Q: The target is mitochondrial succinate dehydrogenase assembly factor 2 from Rhabditida: MTFSSPATSTAAVEDLDMMRARLLYQSKKRGILENDILIGAFAERNLSKMNQEQLESYDKLINGEHMEWDLFYFMSGKKEPPADVANSSAFKLIKAFVDERQFAKK

The starting minibinder has 87 residues: MKSREELLADLREFMRRVMEFFDRGLTDDELEQIIAELREFAEEVGNERLIKLVEELERTFKGNEDIEEAFYEFLSVLIFEIFFGDD

Predicted starting complex, target first:
């Protein structure tokens, strides 16, 4: 049985498997093509490998206050991220993922 | 050769169609068609990495394995080549 939306309550109620499933779904449904692909691809490869602190950091990042285009510009290096983003453990993982793709095979 | 803007427009329409289908499930014929369209993107861009990735996707499909990870891997490289690739 599939529940309607996994994003229902505080993180204290949600177990890690539920959190990963919710975040995977949310990662693929960003609303702009660039982030549907980029954040979706990051999640598909990496969410299963991330510990609880990293997942909580990721949740704050992708479901927080930042506009989707700002997130894309932070990830692609087109805009300097504010301190909350730059210090995010999840953002550091995303930036490594992006840098690998951006600079591969030069 | 298509421009960056034309490639993005094509990719947006492709993704709109594909995401609609992923919600309801796809037949093997539909999946094969989607993979063929991704090969066309790889050939249009002309990038060796994209060609290798679409070949991996084709092998995964033929092996009756879940293609979703390979699909997203290809797309992530494609989007960066369109936005940041050198000519």

Where do they meet?

A: Binder helices 1 and 4 cover a largely helical target site, where hydrophobic L33, I37, L38, F72 and V98 lie among charged residues such as K28, E44, R45 and R101. All structures and outcomes here are computed, and none is confirmed by experiment.

Q: With the start as the incumbent, what do the binder replacements L11W and M19W do?

A: Predicted binding is greatly reduced. L11 rests against target L33 and M19 grazes target K29, but the variant has no reliable pose. Two tryptophans may be too bulky here.

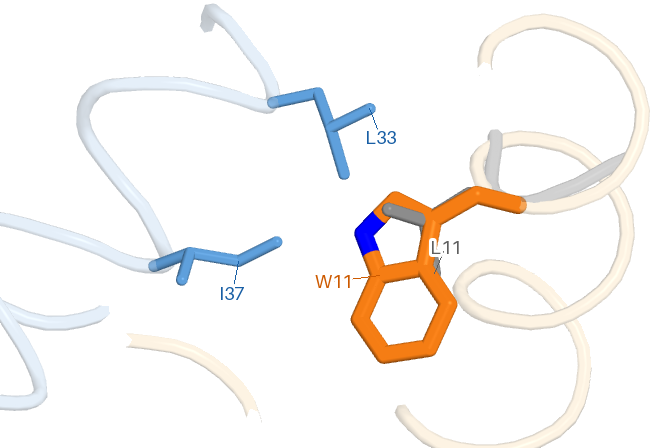
L11W is overlaid on the earlier pose, with the old side chain gray, the new one orange, and target L33 and I37 blue. The close-ups each come from a single predicted structure, whose polar contacts are dashed; the discussion ignores those that don't recur across predictions.

Q: What about E69V with F84L?

A: The modelled interaction gets weaker. Position 69 remains marginal, while leucine at 84 keeps target K78 but loses target S76, perhaps lacking the ring's reach.

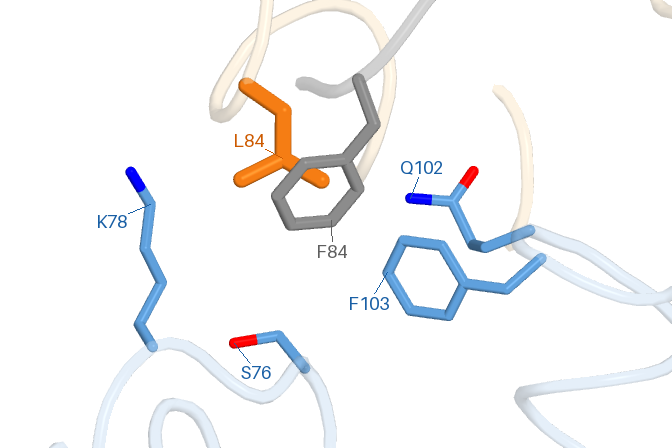
F84L is shown with target S76, K78, Q102 and F103.

Q: And E68L with D86Q?

A: Predicted binding is essentially unchanged, so the incumbent stays. Leucine gives up a salt bridge to target K28 but removes a negative charge beside target E44, effects that may cancel. Neither residue at 86 makes steady contact.

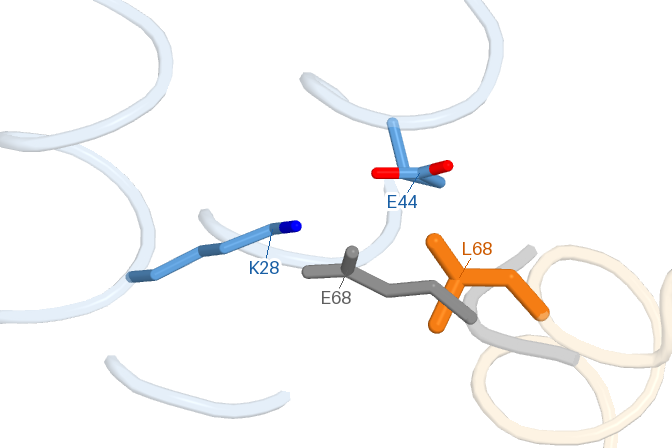
E68L is shown with target K28 and E44.

Q: How do E68N and E73K fare?

A: The predicted effect is strongly negative, and the binder's placement becomes uncertain. The acids that pair with target K28, R45 and R101 are gone, and lysine at 73 may repel those arginines.

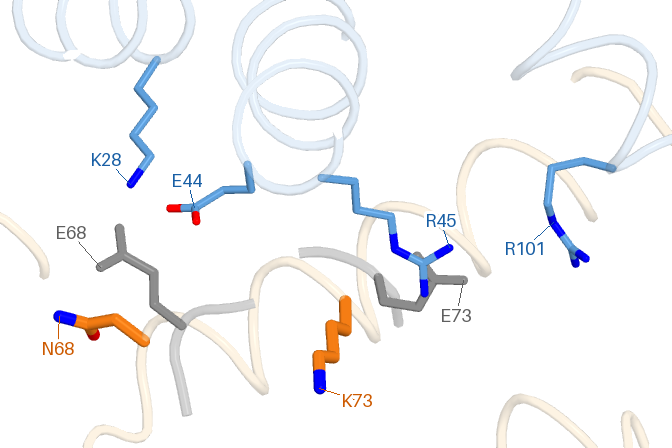
E68N and E73K appear with target K28, E44, R45 and R101.

Q: What happens with E56R and E69R?

A: Predicted binding is improved, making this the incumbent. Position 56 stays off the interface. Where E69 only brushes target E44, arginine lies against it, a plausible charge match despite target R45 and K49 nearby. Binder L11 and Y72 also gain contact with target I37.

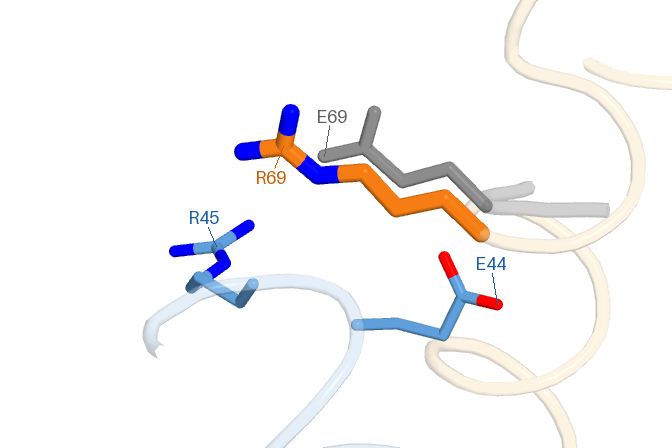
E69R is shown with target E44 and R45.

Q: And adding M19K and I79L?

A: The modelled interaction gets stronger, and both carry forward. Unlike the loosely touching methionine, lysine forms a salt bridge with target D36 and a hydrogen bond to the backbone of target K28. Position 79 keeps target E34 and I37. The new polar contacts may explain the gain, though neither replacement is tested alone.

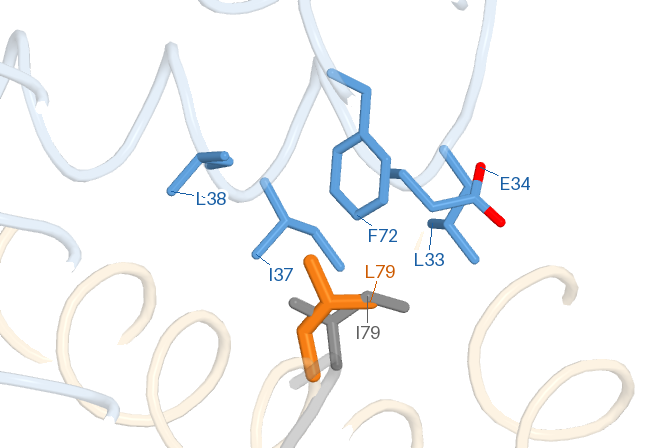
I79L appears among target L33, E34, I37, L38 and F72.

Q: What do N64G and E68R do?

A: They are expected to reduce affinity sharply. Loop position 64 has no steady contact either way. Arginine at 68 loses the bridge to target K28, and neighboring binder R69 stops packing against target E44.

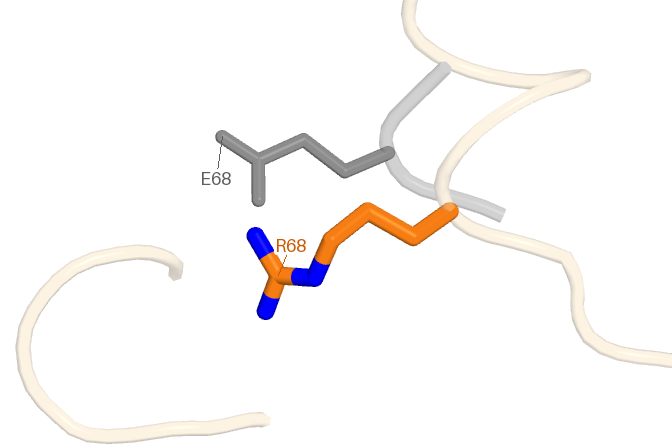
E68R is shown with the old binder overlaid on the new pose.

Q: How about F80I with F84I?

A: Predicted binding is reduced. Position 80 keeps target L38, V98, R101 and Q102, while 84 trades target K78 for Q102. Branched isoleucines may fill this surface less well than flat rings.

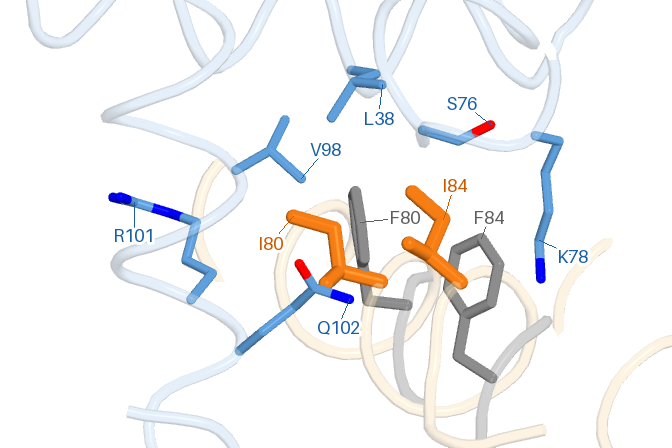
F80I and F84I appear with target L38, S76, K78, V98, R101 and Q102.

Q: And E73A with S76A?

A: The predicted effect is strongly positive, giving a new incumbent. The binder loses E73's salt bridge to target R45 and its serine's hydrogen bond to target R101. In exchange, its A76, V77 and F80 close around target F103, and its D86 pairs with target R101. Small nonpolar side chains seem to make room for the target's ring.

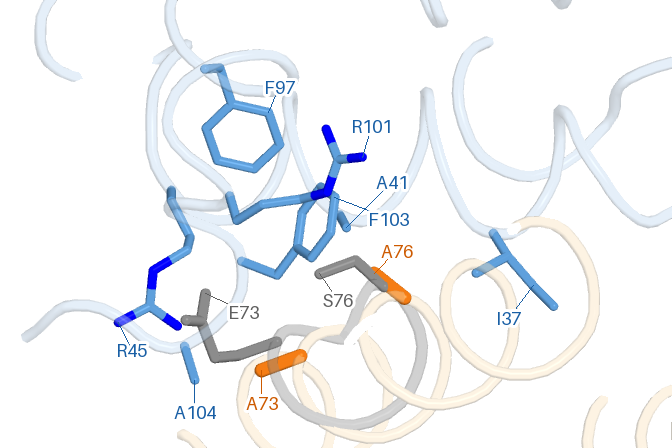
S76A and E73A appear with target residues including A41, R45, R101 and F103.

Q: What follows from R12K and F80K?

A: The modelled interaction gets much weaker, with no dependable pose. In the incumbent, R12 touches target L33, and F80 nestles among target L38, V98, R101 and F103. Burying lysine in that mostly hydrophobic patch is probably costly.

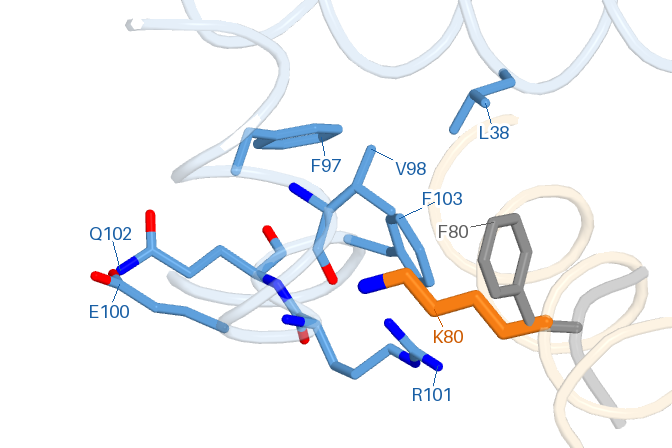
F80K is overlaid on the earlier pose near target L38, V98, R101 and F103.

Q: What about E68R with F84I?

A: Predicted binding drops steeply. The bridge to target K28 goes again, as does binder R69's hold on target E44. F84 spans target F72, S76 and K78, whereas isoleucine retains only F72.

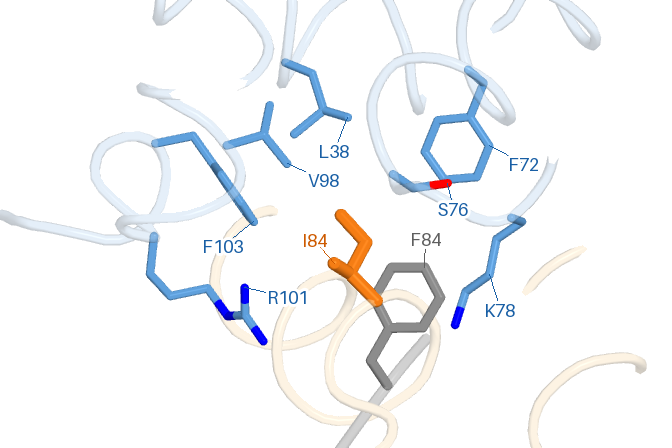
F84I appears with target residues including F72, S76 and K78.

Q: And F22V with E68R?

A: This pair has a large negative predicted effect. Position 22 lacks steady target contact before and after. R68 now bridges to target E44 but sits near positively charged target K28, and binder D23 loses its bridge to target K29. The new pairing apparently cannot compensate.

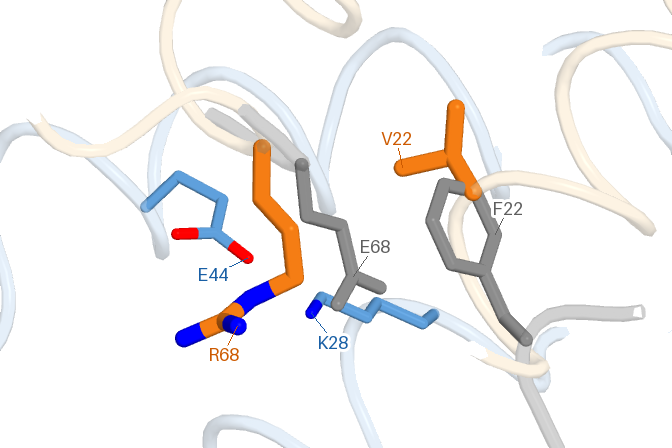
E68R and F22V are shown with target K28 and E44.

Q: How do L50A and F80I fare?

A: Expected affinity is much lower. Isoleucine keeps target L38 and F103 but loses V98 and R101, and binder L11 leaves target L33 and I37. Position 50 is off the interface, though shrinking it could loosen the binder's fold.

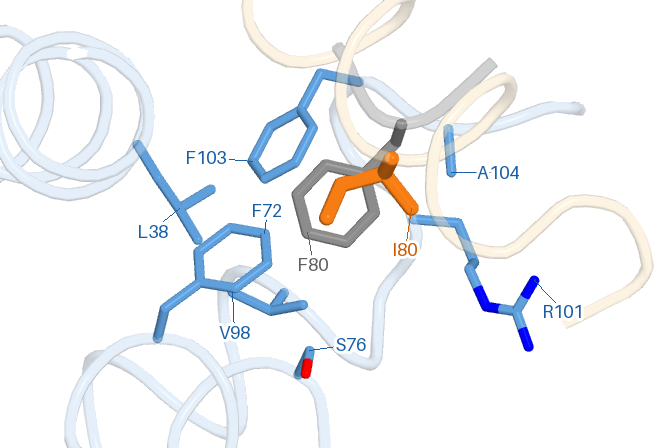
F80I appears with target residues including L38, V98, R101 and F103.

Q: What do L11R and F80H do?

A: They greatly reduce predicted binding and leave no trustworthy pose. Both put polar groups at hydrophobic contacts, which probably suits neither target L33 and I37 nor the patch around target L38.

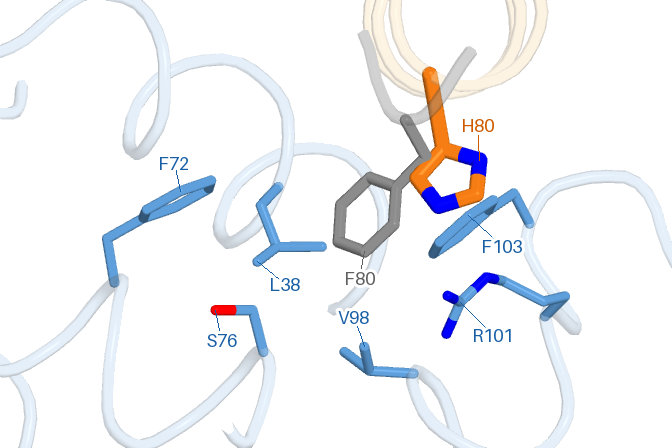
F80H is overlaid on the earlier pose near target L38, V98, R101 and F103.

Q: And A36R with F84I?

A: The modelled interaction is far weaker. A36 has no steady target contact, while the replaced ring covers target F72, S76 and K78. The variant cannot be placed reliably, so contacts leave the cause unclear.

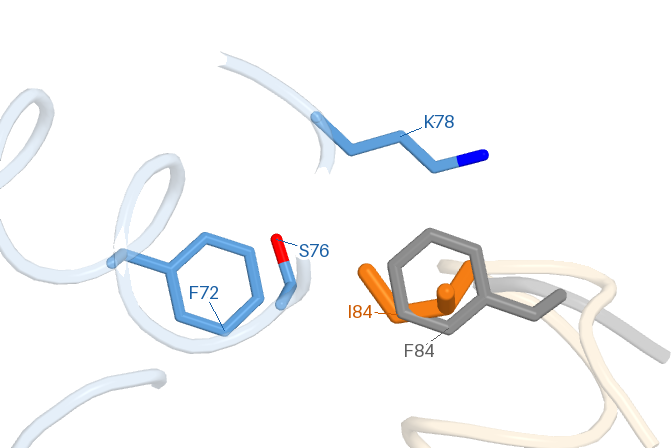
F84I is shown with target F72, S76 and K78.

Q: What about F80I with D86S?

A: A large loss of affinity is predicted. Isoleucine lets go of target L38 and V98, and serine drops the salt bridge to target R101. Either loss could matter.

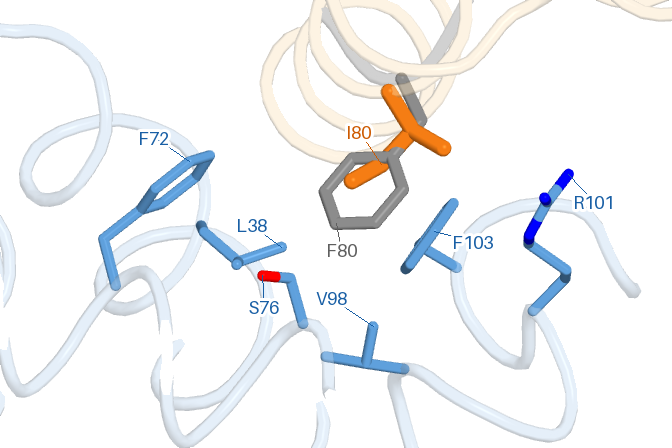
F80I is drawn near target L38, V98, R101 and F103.

Q: And E68R with F80I?

A: Predicted binding is heavily reduced, and no clear pose emerges. The variant removes both the acid facing target K28 and the ring beside target F103, plausibly disturbing two parts of the interface. The incumbent stays.

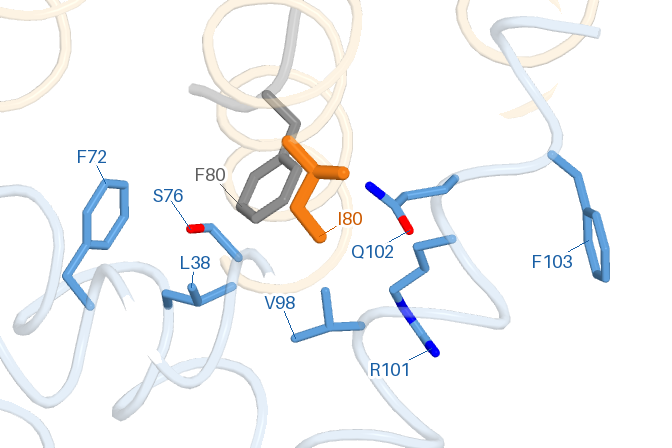
F80I is shown near target L38, V98, R101, Q102 and F103.

Q: Which design comes out best?

A: The one carrying M19K, E56R, E69R, E73A, S76A and I79L, with a confidently modelled interface and much better predicted binding than the start: MKSREELLADLREFMRRVKEFFDRGLTDDELEQIIAELREFAEEVGNERLIKLVERLERTFKGNEDIERAFYAFLAVLLFEIFFGDD

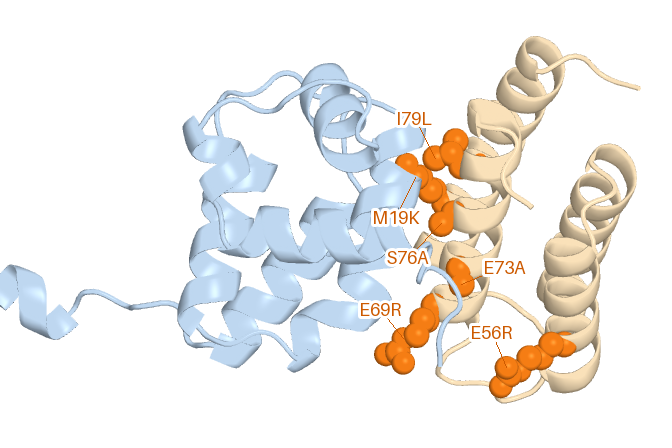
The final complex shows the target in pale blue, the binder in pale orange, and side chains changed from the start as orange spheres.

Q: What does this target want from a binder?

A: The predictions favor a hydrophobic center, with binder L11, M15, Y72, L75 and L79 around target I37. They favor phenylalanine at 80 and 84, and small nonpolar residues at 73 and 76 beside target F103, even at the price of polar bonds.

Around that center, they favor complementary charges: binder K19 with target D36, D23 with target K29, R69 with target E44, and D86 with target R101. Binder E68 pairs with target K28, although leucine appears tolerated there in the starting design.

Variants with arginine at 68, lysine at 73, tryptophan or arginine at 11, or any tested substitute for F80 or F84 all have weaker predicted binding. Those are the changes to avoid, though the replacements come in pairs, so each one's share remains an inference.